# Exploring minibinder substitutions against a bacterial cyclophilin-like domain

The target is a bacterial cyclophilin-like domain-containing protein.

Target sequence: MKLTIGETVLTAALADNSSAKALEAKLKDGPITIQMEDYARMEKVGNLPFRLPTNDQSITTQAGDLILYLGRSFVIYYAPNSWRFTKLGHIEGVTAQELKKILGRGDVTVTLSQD

Starting minibinder: GEEEEEGEEGSVLERIVDILKEIVQIFEKFVQNSDDDDDAEKNIKFLRQLRDLIQALIQFAKELRASQ

Structure prediction before any mutation:
């Protein structure tokens, strides 16, 4: 899966679960653009235009983790947070510092698309 | 000498936070299982705020215990 943020394109490895597979299936219908807010200086969060099945587990996030919250919120973590989350995937090939710079301080628009 | 009062207050705070966490997780299940899509985004936003407050309290409780 690709994430496009401004001029930067990142690649994420999708998790091996029904939630990530459902997201991948939706991406076959076209890219999904999400208006994301910065929250608590640890995550960017936005809403998917649809619900996905959940596979919630007790997770402590790492920078680059892609999370589904309550079946509808798409979340990019750039700091650790511990809660019951569904993991959708992980952004490859960037450090936490690089990811924070790419995401920026405020709100960000992220487009999800097929590889 | 030992400093027990802060340790006991930190332990009490951790217990309170655990109860609040359970209450929020009950509301999370209710919102997730609701068919009311019109309010879903607002309810999820509200629950995200409650979750983050609990996380801040958990972190504060850890810092209090570590400072003892």
């Amino acid at each position: 899966m690709k994430l496009t943020i401004g001029e930067t394109v990142l690649t994420a490895a999708l998790a091996d679960n029904s939630s990530a597979k459902a997201l991948e299936a939706k991406l076959k219908d076209g890219p999904i653009t999400i208006q994301m807010e910065d929250y608590a200086r640890m995550e960017k969060v936005g809403n998917l235009p649809f619900r996905l099945p959940t596979n919630d587990q007790s997770i402590t996030t790492q920078a680059g983790d892609l999370i589904l919250y309550l079946g509808r919120s798409f979340v990019i973590y750039y700091a650790p947070n511990s809660w019951r989350f569904t993991k959708l995937g992980h952004i490859e090939g960037v450090t936490a510092q690089e990811l924070k710079k790419i995401l920026g301080r405020g709100d960000v628009t992220v487009t999800l698309s097929q590889d | 000498g030992e400093e027990e009062e802060e340790g006991e207050e930190g332990s009490v705070l951790e217990r309170i936070v655990d109860i609040l966490k359970e209450i929020v997780q009950i509301f999370e299940k209710f919102v997730q299982n609701s068919d009311d899509d019109d309010d879903a985004e607002k309810n999820i936003k509200f629950l995200r705020q409650l979750r983050d407050l609990i996380q801040a309290l958990i972190q504060f409780a850890k810092e209090l215990r570590a400072s003892q």

All structures and binding outcomes here are computer predictions, not laboratory measurements.

## 1. E28M + L47S

The binder's Glu28, in helix 1, hydrogen-bonds to target Tyr69 and Trp83, while its Leu47, in helix 2, rests against target Leu70. What happens with methionine and serine in their places?

The pair is computed to be unfavorable, so the starting design remains the parent, the best design so far. Met28 keeps the packing but loses the hydrogen bonds, and Ser47 trades Leu70 for a hydrogen bond to Tyr69. Either loss could be responsible.

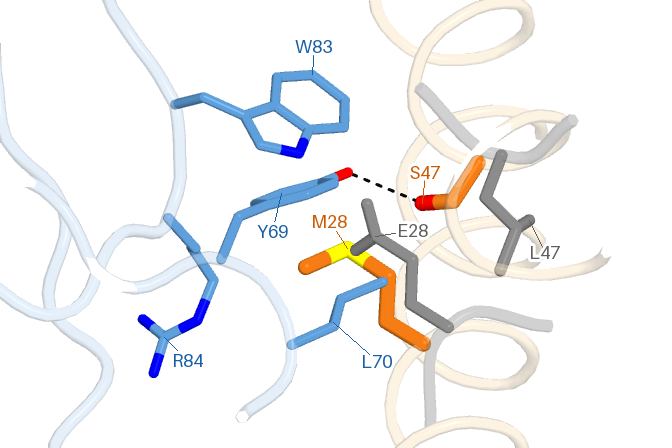
E28M + L47S near target Tyr69, Leu70 and Trp83, with old side chains in gray, new ones in orange and target residues in blue. Here and below, any dashes link polar atoms that lie close in one sampled model; the text goes by what most predictions agree on, which may be fewer bonds.

## 2. E41D

Glu41, in the binder's helix 2, lies against target Asn47. Does a shorter acid make a difference?

The substitution is predicted to be tolerated, with no real gain, and the parent stays. Asp41 forms a salt bridge with target Arg72, which may offset the lost Asn47 contact.

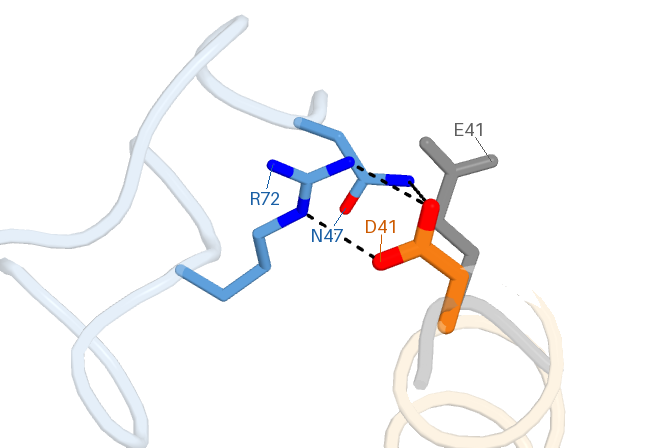
E41D beside target Asn47 and Arg72.

## 3. D37N

The binder's Asp37, at the start of helix 2, forms a salt bridge with target Arg51. How much changes when it becomes a neutral amide?

Very little: asparagine is predicted to be harmless, though it is not adopted. Asn37 has no lasting target contact, suggesting that this salt bridge contributes little.

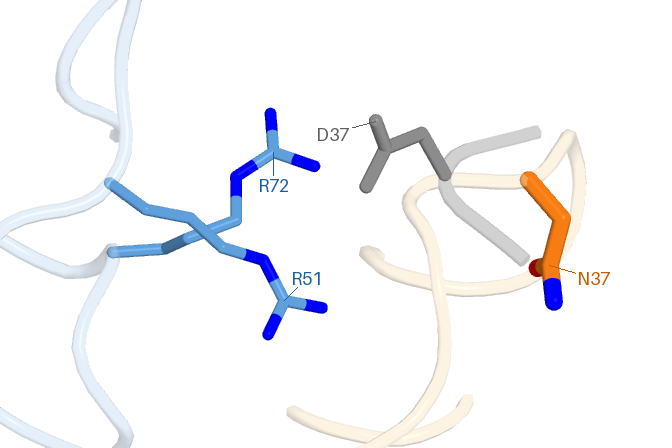
D37N with target Arg51 and Arg72.

## 4. R48Y

Arg48, in the binder's helix 2, lies against target Tyr39 and Val45. How does an aromatic ring fare here?

Tyrosine is predicted to be damaging and is dropped. It adds a contact with target Tyr69, but binder residues 41, 44 and 47 lose contacts of their own. A rigid ring may crowd the helix where flexible arginine fits.

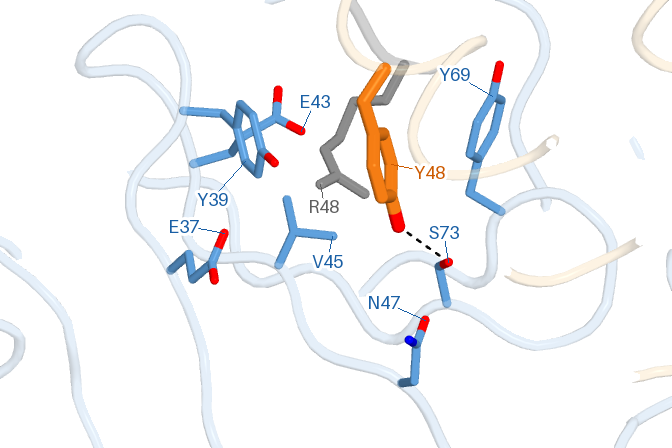
R48Y among target Tyr39, Val45 and Tyr69.

## 5. D37E

This candidate lengthens the binder's Asp37, the partner of target Arg51, while keeping its charge. Does reach matter?

Predicted binding is essentially unchanged, and so the parent remains. Glu37 pairs with target Arg72 instead. Like the asparagine result, this suggests that the position needs no particular partner.

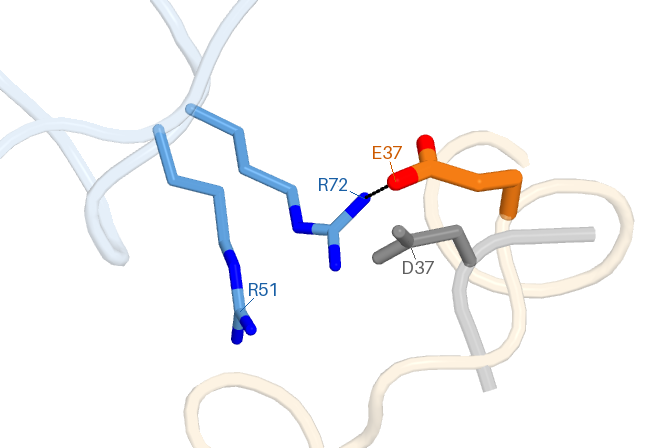
D37E near target Arg51 and Arg72.

## 6. Q55N

Further along helix 2, the binder's Gln55 hydrogen-bonds to the backbone of target Ser82. What follows from shortening this amide?

The change is computed to be favorable, and Q55N enters the parent. Asn55 keeps the Ser82 bond and adds one to target Asn81, although binder Gln32 loses a backbone bond to target Arg51. The shorter amide probably matches the spacing of its partners better.

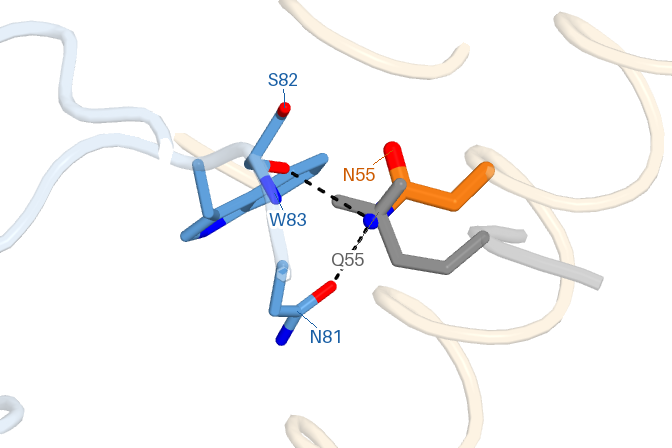
Q55N beside target Asn81, Ser82 and Trp83.

## 7. D36F + D37L

The binder's Asp36, in the loop between helices, only grazes target Arg51, while Asp37 now pairs with target Arg51 and Arg72. What do hydrophobic replacements do?

Together they are predicted to be harmful, and neither is kept. Both new residues lack stable target contacts. Since Asn37 was tolerated, the lost salt bridges seem an incomplete explanation; exposed greasy groups or reduced overall negative charge may matter.

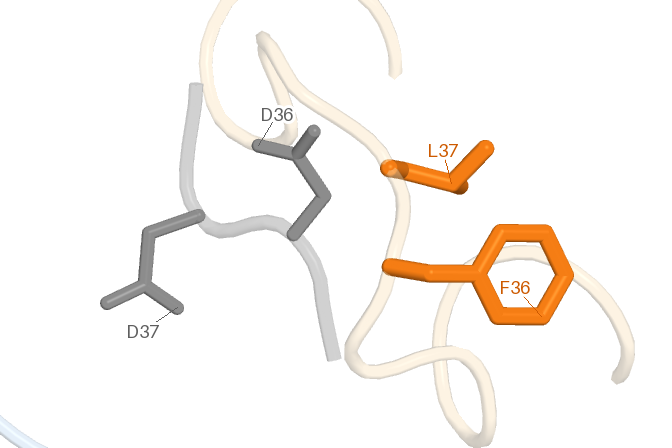
D36F + D37L, with the old binder laid onto the new pose and no target residue close enough to draw.

## 8. D36V + R51P

Binder Asp36 is peripheral, whereas the binder's own Arg51, in helix 2, forms a salt bridge with target Glu43 and lies against Trp83 and Phe85. How do valine and proline compare?

This candidate is computed to be strongly unfavorable and is discarded. Val36 stays marginal, and Pro51 retains only Trp83. Proline removes the charge and can distort a helix, making it the likelier cause, though it is not tested alone.

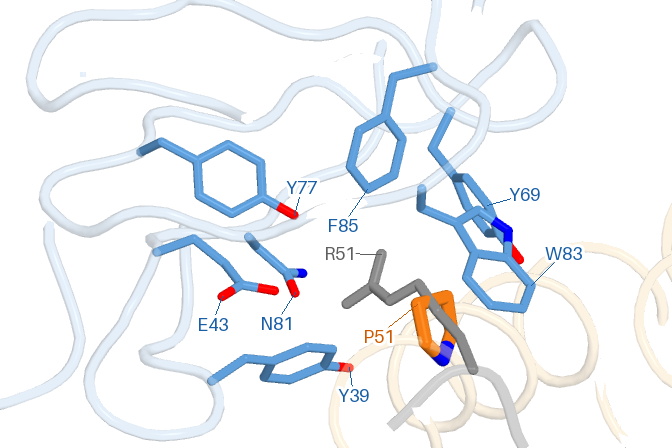
R51P among target Glu43, Trp83 and Phe85.

## 9. Q25T + N55K

Gln25, in the binder's helix 1, brushes target Arg84, and Asn55 bonds to target Asn81 and Ser82. What is the effect of threonine and lysine?

The prediction is severely damaging, leaving the parent in place. Thr25 makes no steady contact, Lys55 holds Asn81 but loses Ser82, and binder Arg51 leaves target Phe85. Lysine may be a poor substitute for an amide at this backbone site, but threonine could share the blame.

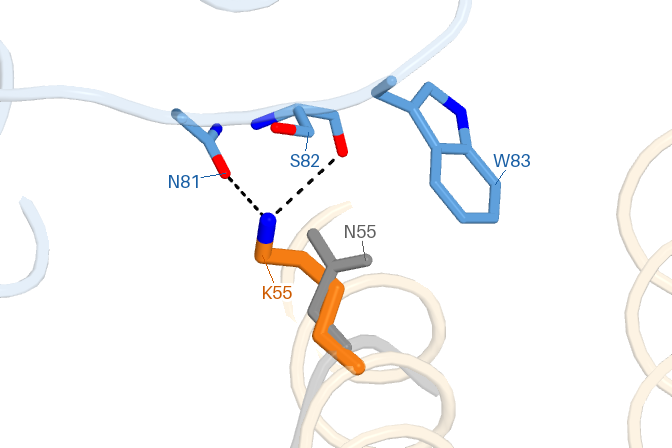
N55K near target Asn81, Ser82 and Trp83.

## 10. D35W + I44Y

The binder's loop residue Asp35 scarcely reaches target Arg51, while Ile44, in helix 2, nestles against target Tyr69, Leu70 and Arg72. How does the target respond to larger aromatics?

They are predicted to be harmful and are left behind. Trp35 meets target Phe50, Arg51 and Arg72, and Tyr44 bonds to Leu70's backbone but leaves Tyr69. Binder Ser34, Asp37 and Glu41 lose polar contacts, so the added bulk may disturb the surrounding fit.

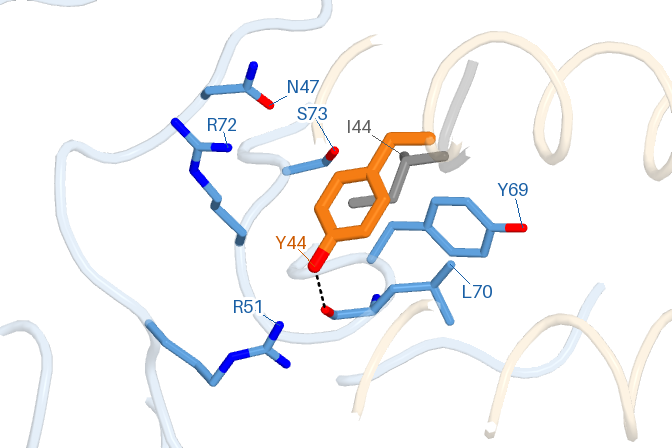
I44Y beside target Tyr69, Leu70, Arg72 and Ser73.

## 11. Q32T + D52V

Binder Gln32, in helix 1, hydrogen-bonds to target Thr54 and touches Leu70; binder Asp52, in helix 2, hydrogen-bonds to target Tyr39. What if both become small, branched residues?

The result is computed to be unfavorable, and the parent stands. Thr32 and Val52 still touch Leu70 and Tyr39, respectively, but neither hydrogen-bonds. Lost bonding or the weaker helix preference of these residues could explain it.

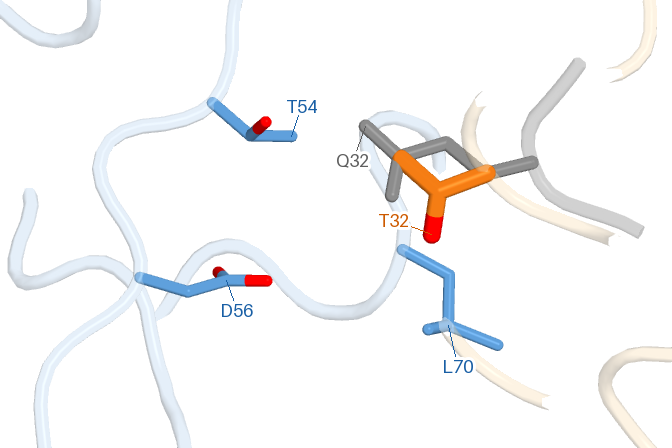
Q32T near target Thr54, Asp56 and Leu70.

## 12. L47P

In this parent, the binder's Leu47 only skims target Tyr69 and Leu70. What does proline do at such a position?

It is predicted to be highly damaging and is not retained. The binder cannot be placed reliably, so new contacts are unknown. Proline lacks the backbone hydrogen a helix needs and probably disrupts helix 2.

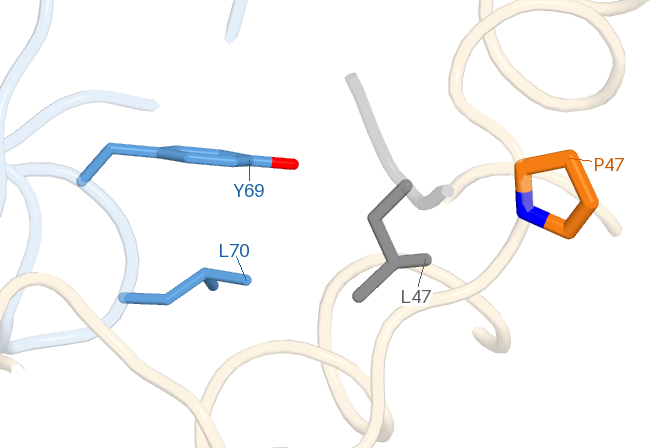
L47P near target Tyr69 and Leu70, with the variant laid onto the earlier design's pose.

## 13. E41D + R48F

Binder Glu41 now hydrogen-bonds to target Asn47, and binder Arg48 contacts target Tyr39, Val45 and Tyr69. How does the shorter acid combine with phenylalanine?

The combination is computed to be very unfavorable and is set aside. Asp41 pairs with target Arg72, and Phe48 spreads onto target Glu43, Ser73 and Val75. However, binder Glu28 loses its packing on target Trp83, and Asn55 its bond to target Ser82. Given the earlier single substitutions, the ring is the likelier cause.

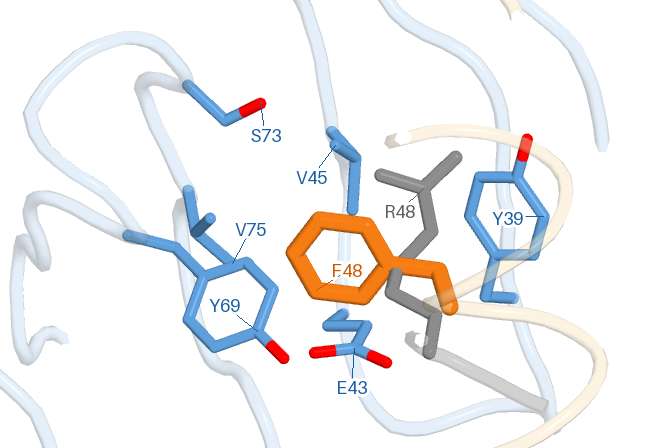
R48F among target Tyr39, Glu43, Val45, Tyr69, Ser73 and Val75.

## 14. E41D + N43K

Binder Glu41, bonded to target Asn47, is shortened again, and Asn43, a helix 2 residue with no regular target contact, becomes lysine. Where does this pairing lead?

It is predicted to be advantageous, and both substitutions join the parent. Asp41 keeps the Asn47 hydrogen bond and adds a salt bridge to target Arg72. Lys43 stays off the interface but might stabilize the helix. E41D alone was neutral in the starting design, so contacts do not fully explain the gain.

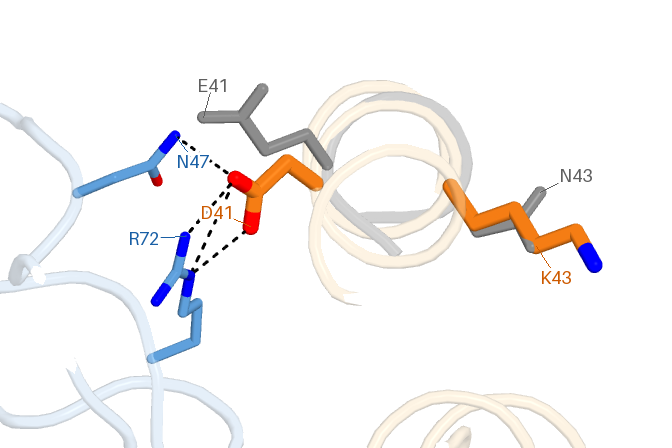
E41D + N43K with target Asn47 and Arg72.

## 15. Q32H + R48Y

Binder Gln32 engages target Arg51, Thr54 and Leu70, and binder Arg48 rests on target Tyr39 and Val45. What comes of a ring at each site?

The pair is predicted to be very harmful, and the parent is kept. No dependable binding arrangement emerges. Tyr48 was already unfavorable alone, and histidine may add to the problem.

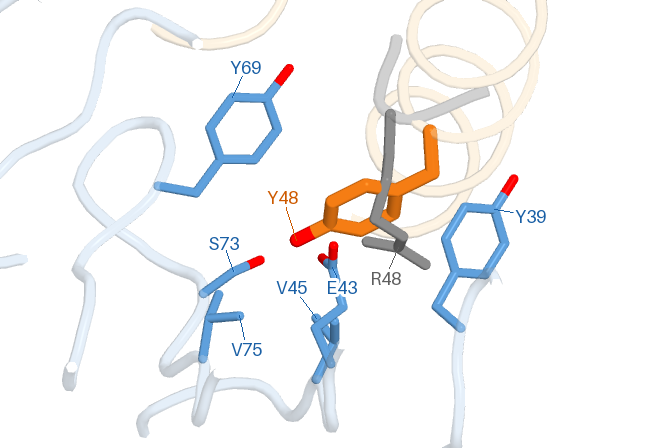
R48Y near target Tyr39, Val45 and Tyr69.

## 16. Q49G + D52F

In the binder's helix 2, Gln49 and Asp52 both touch target Tyr39; Asp52 also hydrogen-bonds to it and sits near the like-charged target Glu43. How do glycine and phenylalanine fare?

They are predicted to be helpful, and both are carried forward. Gly49 hardly reaches Tyr39, while Phe52 covers Tyr39 and target Ala40. The ring may supply useful packing while removing charge repulsion. Val52 also removed the charge, in an unfavorable pair, so that relief is no guarantee, and glycine's share is unknown.

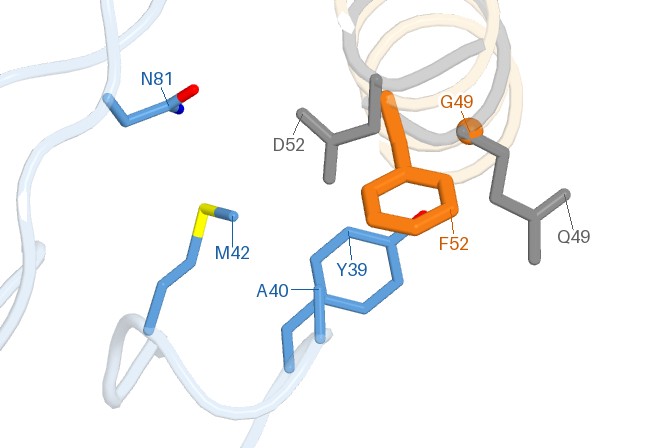
Q49G + D52F beside target Tyr39, Ala40 and Met42.

## The resulting design

The best design carries E41D + N43K + Q49G + D52F + Q55N. Its predicted binding is far better than the starting design's, and its interface is modelled with confidence.

Final sequence: GEEEEEGEEGSVLERIVDILKEIVQIFEKFVQNSDDDDDADKKIKFLRGLRFLINALIQFAKELRASQ

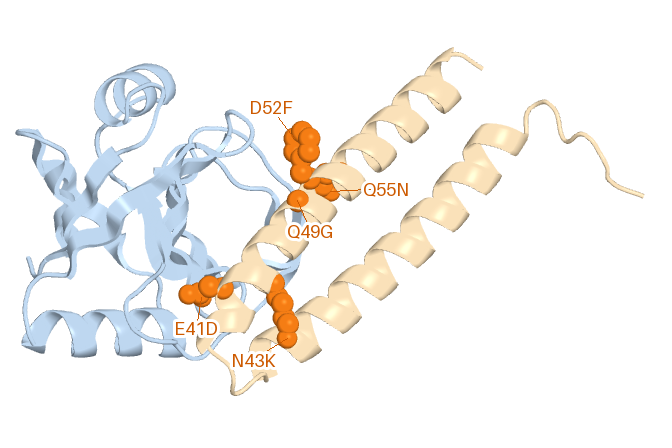
The final complex, with the target pale blue, the binder pale orange and side chains that differ from the start as orange spheres.

## What this target wants

The predictions favor a binder that surrounds target Trp83, Tyr69 and Leu70. Binder Lys21, Val24, Gln25 and Ile54 lie against Trp83, while aliphatic Ile44 and Leu47 cover Leu70. Polar groups anchor this packing: Glu28 bonds to target Tyr69 and Trp83, Gln32 to target Thr54, and binder Arg51 pairs with target Glu43. Several of these positions change only in pairs, or not at all, so their individual importance is inferred.

The clearest computed preferences are a short amide at binder position 55, facing target Asn81 and Ser82, and flexible arginine over an aromatic at 48. Phe52 against target Tyr39 is favored together with Gly49, as is Asp41 near target Arg72 together with Lys43. Position 37 accepts an acid or an amide.

The predictions argue against proline within helix 2, rings at 48, and hydrophobic replacements in and beside the connecting loop, although the last are tested only in pairs. A new contact can come at the expense of established ones, so each substitution is best judged across the whole interface.